The target is the enamine deaminase RidA from Actinomycetes.

Target sequence: MAVELSTPEGMFQPVPYHHVSVATGSRYVNVAGQIARDEHANKLAPGDLAAQLAHALRSTAKGLAGGGASFSDVVRLRFYVTGWEPAMYTDFMAGIESVVEELDIPQPLPPLSCIGVDYLFEPDVLVEVEAEALLD

Starting minibinder sequence: SMREKLIKKTFGQIIQLLGFAYPYIVRGGIERLEKEEKDILKNVKKYLKLGGDKKKLKKLLNKFKNMVKDYPLGMKLYKKAMKIAN

Predicted starting complex, target first:
């Protein structure tokens, strides 16, 4: 198995993600930041953080598959959210939860960060997802 | 074994679902919290039916209790889950 996820004793729990990933492999797969756009660049789900995040994760799955990977190979997720404030936490988590089974994302999730930023690609973009994976 | 993999997977699902429920416990969100509760209790029952370690489950639930001790909605969920675990 290329990727092992764990939460060592002493790290706070429960959270919906593992704190640590350890991976061994020869092929590093990186997916460019994904946002709520379809293949024709149409805007998806303006004003809806949870829906945009779900779409961005679906696009991330497509990118992973293009590299021969799936979410089971992911060692690190990063989320950038425009105008982050604590109230957004519920919609952020709901967006992830809505696609966990659909995309066969590990439960708990791979290690992740959620980072507030001022702006992303265009004004309608509320969230961007980066993924790093490792294959044997 | 297949059974051991299912036990581990089900435990991971419980951890994740408790994490997903936390924002609704703290900030409110009764409909979504009820959905999370239903899924959590279902997975607690599944874990035990598969032969999961009760001590490990109770340790997790007690960590959850510490996170939610000041929130009645969280304590209600803790008590329901612990009742099943006992």
């Amino acid at each position: 198995m290329a990727v092992e996820l764990s939460t060592p004793e002493g790290m706070f729990q429960p959270v919906p993600y593992h704190h640590v990933s350890v991976a061994t492999g020869s092929r590093y797969v990186n997916v460019a930041g994904q946002i709520a756009r379809d293949e024709h660049a149409n805007k998806l789900a303006p004003g809806d953080l949870a829906a945009q995040l779900a779409h961005a994760l679906r696009s991330t799955a497509k990118g992973l598959a293009g590299g021969g990977a799936s979410f089971s190979d992911v060692v690190r997720l990063r989320f950038y959210v425009t105008g982050w404030e604590p109230a957004m936490y519920t919609d952020f988590m709901a967006g992830i939860e809505s696609v966990v089974e659909e995309l066969d994302i590990p439960q708990p999730l791979p290690p992740l960060s959620c980072i507030g930023v001022d702006y992303l690609f265009e004004p309608d973009v509320l969230v961007e997802v980066e993924a790093e994976a490792l294959l044997d | 074994s297949m059974r051991e993999k299912l036990i581990k997977k089900t435990f991971g699902q419980i951890i994740q679902l408790l994490g997903f429920a936390y924002p609704y416990i703290v900030r409110g969100g009764i409909e979504r919290l009820e959905k999370e509760e239903k899924d959590i209790l279902k997975n607690v029952k599944k874990y035990l039916k598969l032969g999961g370690d009760k001590k490990k489950l109770k340790k997790l639930l007690n960590k959850f209790k510490n996170m939610v001790k000041d929130y009645p909605l969280g304590m209600k969920l803790y008590k329901k889950a612990m009742k099943i675990a006992n």

All structures and binding outcomes here are computed predictions, and none has been measured.

## Step 1: position 4

What does E to K at binder position 4 mean for binding? Predicted binding is essentially unaltered. Neither side chain makes steady contact with the target from this spot in helix 1, so the starting design remains the current lead.

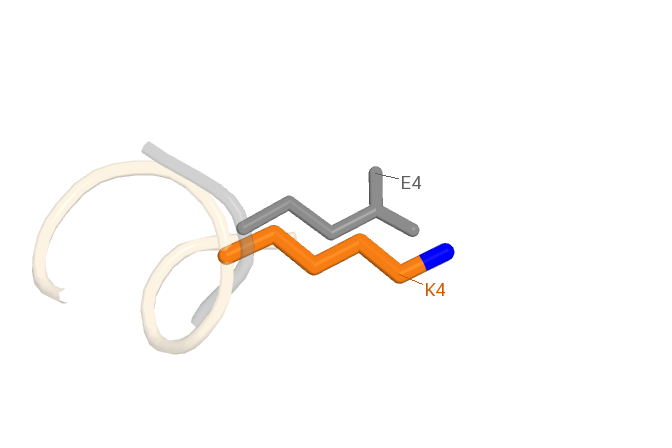
E to K at position 4, with the old side chain gray and the new one orange; target residues, blue in close-ups, are too distant to appear. Each close-up shows one of several predicted models, with close polar atoms joined by dashes; the text counts only contacts that most of the models share.

## Step 2: position 27

Does R to Y at position 27 send binding up, down or leave it flat? Up, in the prediction, and this becomes the current lead. In helix 1, arginine rests against target P86 and A87, whereas tyrosine meets P86 and Y89, rings that may suit an aromatic partner. Binder Y24 also gains a hydrogen bond to the backbone of target A94, and binder R32 a salt bridge to target D91.

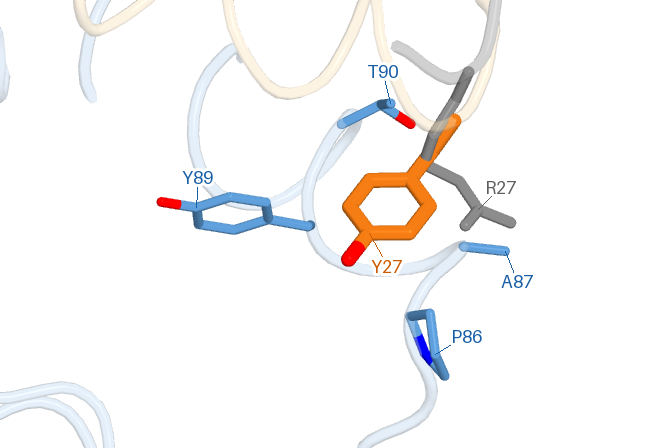
R to Y at position 27, beside target P86, A87, Y89 and T90.

## Step 3: positions 23 and 64

Is the binder better, worse or equivalent with P to A at position 23 and F to K at position 64? It is predicted to be far worse. In the current lead, P23 in helix 1 touches target Y89, T90 and M93, and F64 in helix 3 touches target P14. The variant cannot be placed reliably. Lost nonpolar packing is plausible, but neither mutation can be singled out.

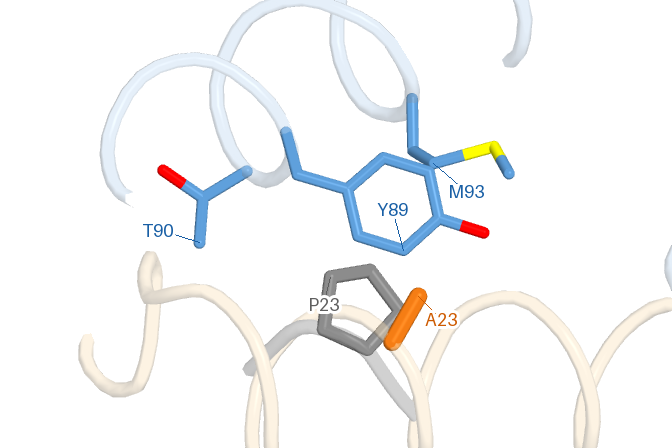
P to A at position 23, overlaid on the earlier pose beside target Y89, T90 and M93.

## Step 4: positions 16 and 22

What is the likely effect of Q to L at position 16 with Y to H at position 22? A large loss in predicted binding. Binder Q16, in helix 1, lies against target loop residues P16, Q107, P108 and L109 and hydrogen-bonds to the P106 backbone. Leucine's side chain cannot make that bond and also loses P108. Binder Y22's faint contact with target Y89 goes too, so either mutation could contribute.

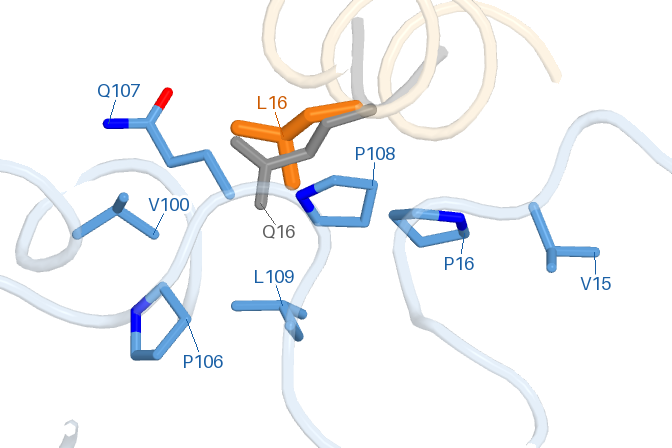
Q to L at position 16, near target P16 and P106 to L109.

## Step 5: positions 16 and 24

What happens to binding with Q to V at position 16 and Y to S at position 24? Predicted binding is greatly reduced, with no dependable bound arrangement. Valine lacks glutamine's polar tip, and serine is probably too short to replace binder Y24 against target T90 and the A94 backbone.

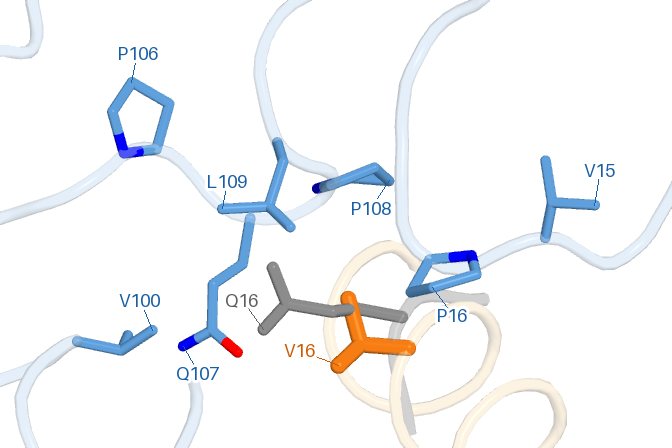
Q to V at position 16, near target P16 and P106 to L109.

## Step 6: positions 16 and 36

Up, down or flat: where does binding go with Q to N at position 16 and E to Y at position 36? Sharply down, as modelled. Binder N16 hydrogen-bonds to target Q107 but gives up P16, L109 and the P106 backbone. In helix 2, Y36 replaces a like-charge pairing with target E97 by a hydrogen bond. Losses elsewhere, including binder Y24's bond to target A94, may help outweigh these gains.

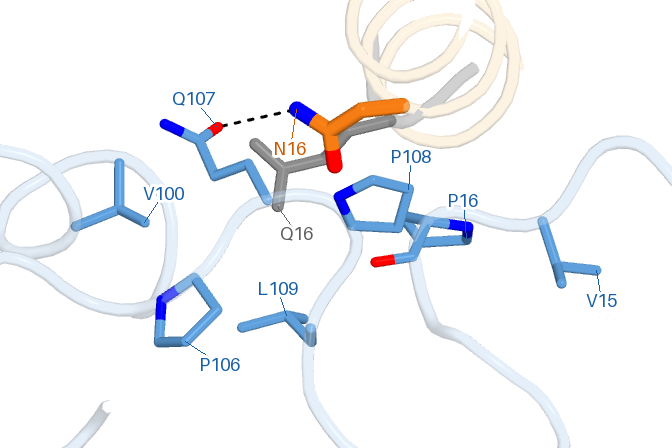
Q to N at position 16, near target P16 and P106 to L109.

## Step 7: positions 16 and 17

Do Q to S at position 16 and L to Y at position 17 make a better, worse or equivalent binder? A better one by prediction, and both enter the current lead. Binder S16 trades glutamine's broad loop contacts for a hydrogen bond and packing with target Q107. Binder L17 only grazes target E97, while Y17 also brushes E101 and Q107. These contacts do not clearly explain the gain.

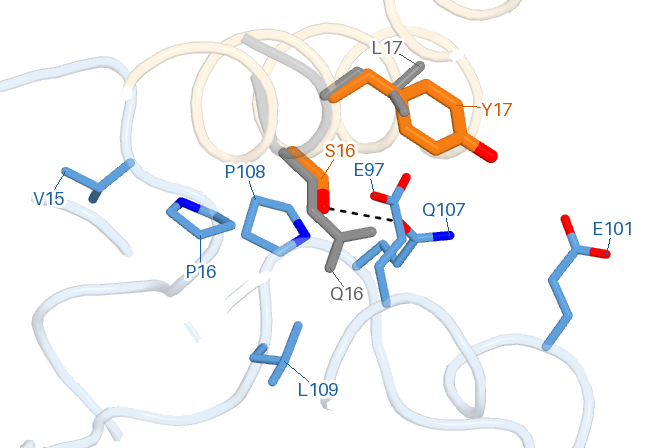
Q to S at position 16 and L to Y at position 17, near target E97, E101 and Q107.

## Step 8: positions 12 and 15

What is likely to follow from G to N at position 12 and I to Y at position 15? A large loss in computed binding. In helix 1, N12 presses on target P108, which glycine only skims, and Y15 adds target P14 to isoleucine's P108 contact. However, binder Y24 loses its bond to target A94, so the extra bulk may shift the helix.

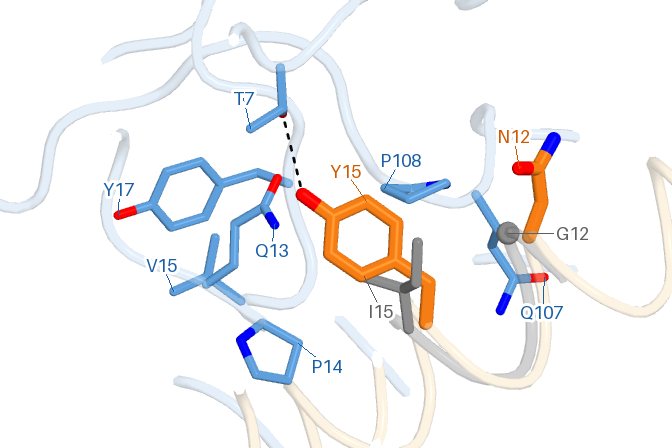
G to N at position 12 and I to Y at position 15, near target P14, Q107 and P108.

## Step 9: position 13

What is the consequence of Q to R at binder position 13? Predicted binding is about the same. Glutamine in helix 1 lightly touches target Q107, whereas arginine forms a salt bridge with target E101. The bridge brings no evident benefit, and the mutation is not kept.

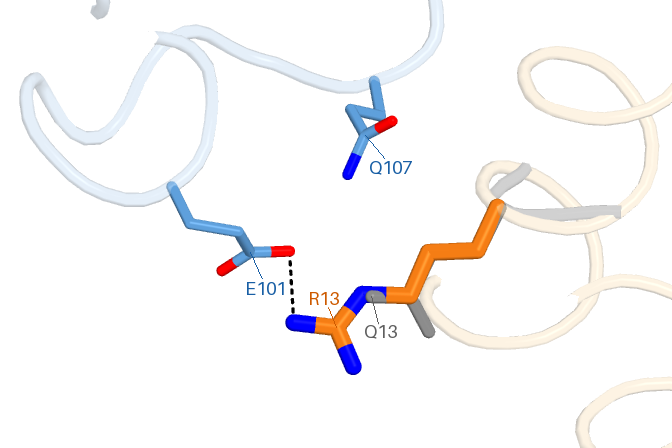
Q to R at position 13, beside target E101 and Q107.

## Step 10: positions 15 and 19

Is binding up, down or flat with I to H at position 15 and G to Y at position 19? Far down in the prediction, with no trustworthy placement. Binder I15 normally rests on target P108, and G19 sits just against target P14, V15 and P16. There may be too little room for rings along this part of helix 1.

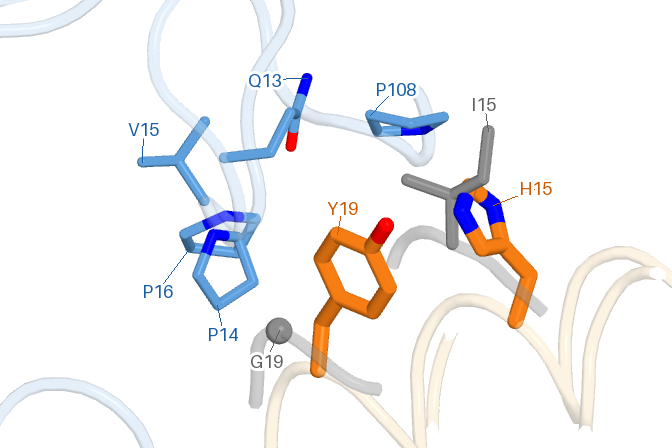
I to H at position 15 and G to Y at position 19, near target P14, V15, P16 and P108.

## Step 11: positions 16 and 20

Better, worse or equivalent: how does S to H at position 16 with F to D at position 20 compare? It is a far worse predicted binder, with no reliable pose. Binder F20 normally covers target P16, M93, I96 and E97. Aspartate would put a negative charge on this mostly hydrophobic patch, beside a glutamate. Histidine may also disrupt the bond serine makes to target Q107.

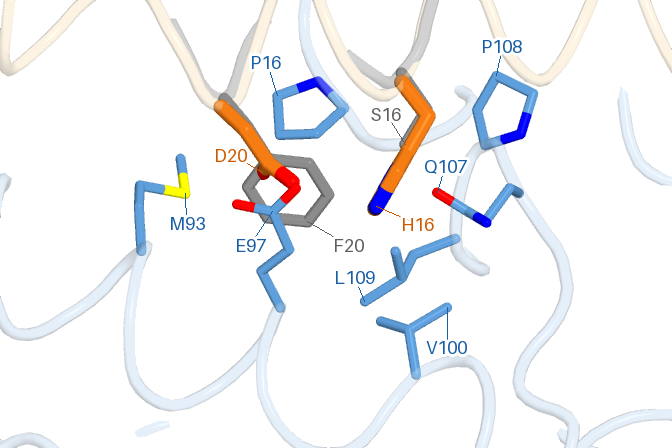
S to H at position 16 and F to D at position 20, overlaid on the earlier pose near target P16, M93, E97 and Q107.

## Step 12: positions 13 and 36

What should we expect from Q to K at position 13 and E to T at position 36? A predicted gain in binding, and both join the current lead. Binder K13 firms up glutamine's light contact with target Q107 and forms a salt bridge with E101. Binder T36 replaces a like charge near target E97 with a hydrogen bond, and binder Y17 now bonds to target E101. Since arginine's bridge in step 9 makes little difference, relieving repulsion may matter more, though neither mutation is tested alone.

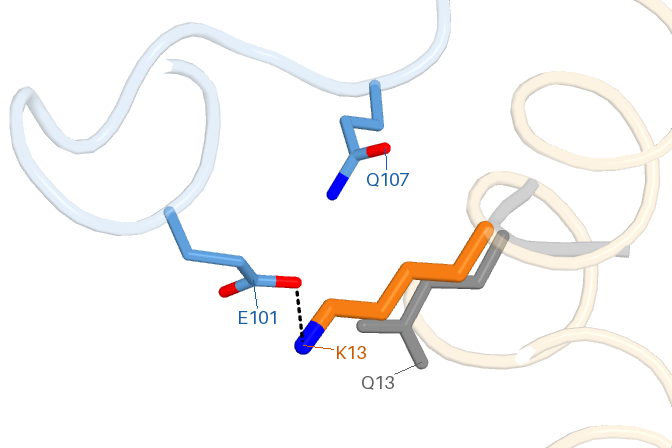
Q to K at position 13, beside target E101 and Q107.

## Step 13: positions 15 and 67

How does binding respond to I to T at position 15 and M to Q at position 67? It is essentially unaltered in the model, so the current lead stays. Threonine keeps isoleucine's contacts with target P14 and P108. In helix 3, Q67 retains methionine's contact with target P14 and adds bonds to the backbone of target Q13 and P14, perhaps merely replacing bonds to water.

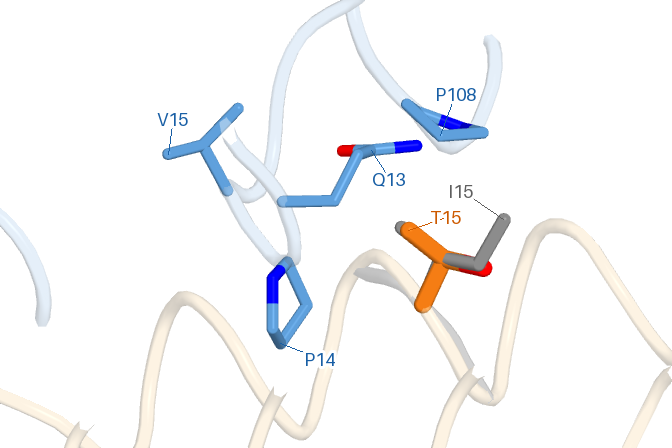
I to T at position 15, beside target Q13, P14, V15 and P108.

## Step 14: position 15

Does I to T at position 15 alone move binding up, down or leave it flat? Flat, as computed, and the current lead is unchanged. Both branched side chains touch target P14 and P108, suggesting that the smaller one is sufficient.

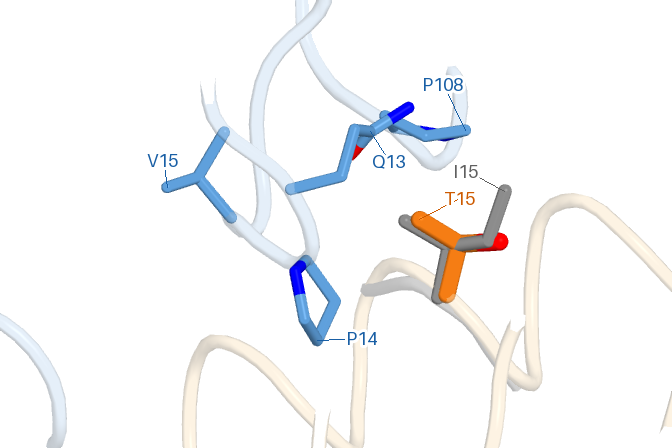
I to T at position 15, with target P14 and P108 nearby.

## Step 15: positions 15 and 29

Is I to T at position 15 with G to D at position 29 better, worse or equivalent? A better binder is predicted, and it becomes the current lead. Binder T15 again touches target P14 and P108. In a binder loop, D29 grazes target T90, where glycine has no steady contact. Binder Y27 trades target Y89 for T90 and bonds to the P86 backbone. Comparison with step 14 points to D29, which may act by repositioning the nearby helix end.

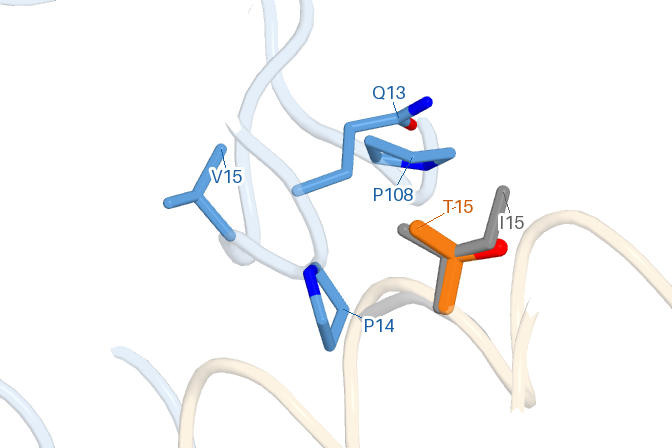
I to T at position 15, among target Q13, P14, V15 and P108.

## Step 16: positions 36 and 59

What is the likely result of T to Y at position 36 and K to L at position 59? A large predicted loss, so neither is kept. Binder Y36 touches target E97 without threonine's hydrogen bond, and L59 in helix 3 loses lysine's salt bridge to target E9. Binder K13's bridge to target E101 also disappears, so several polar losses may add up.

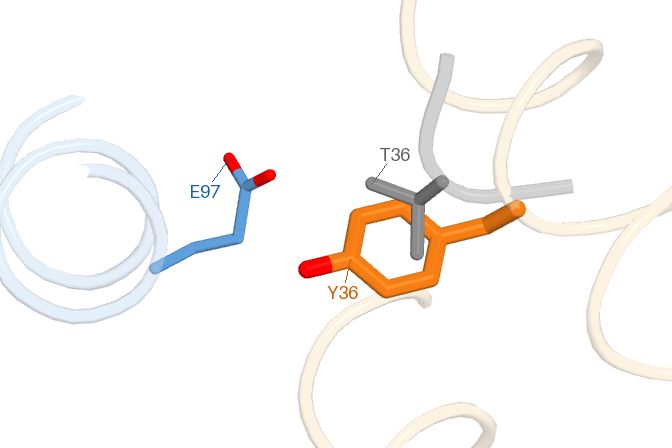
T to Y at position 36, beside target E97.

## What the predictions favor

The best design overall comes from step 15 and is predicted to bind far better than the start, with a confidently modelled interface. Its mutations give K13, T15, S16, Y17, Y27, D29 and T36.

Final sequence: SMREKLIKKTFGKITSYLGFAYPYIVYGDIERLEKTEKDILKNVKKYLKLGGDKKKLKKLLNKFKNMVKDYPLGMKLYKKAMKIAN

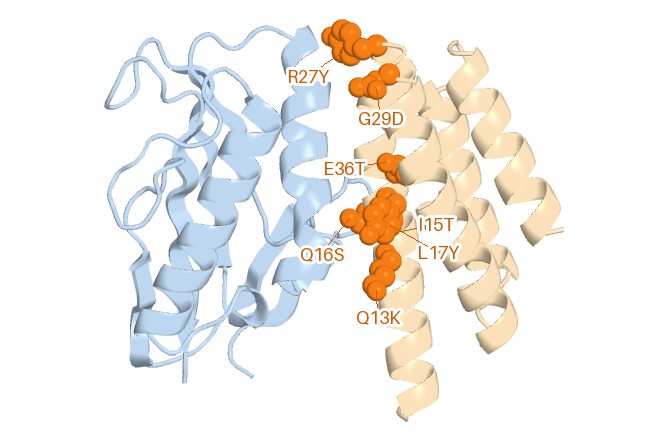
The final complex, with the target pale blue, the binder pale orange and side chains that differ from the start as orange spheres.

The predictions favor an interface carried by binder helix 1: hydrophobic F20 against target P16, M93 and I96, compact P23 against Y89 and T90, and tyrosines at 24 and 27 that both pack and bond to the target backbone. Binder position 15 accepts isoleucine or threonine, and small, polar S16 works alongside Y17. Binder L18, F64 and M67 cover target P14.

Around this core, they favor aspartate at binder position 29 and complementary partners for the target's acids: binder K13 for E101, R32 for D91, K59 for E9 and neutral T36 for E97. They disfavor rings at binder positions 15 and 19, charge at 20 or 64, tyrosine at 36, and loss of P23 or Y24, although each of these warnings rests on paired mutations.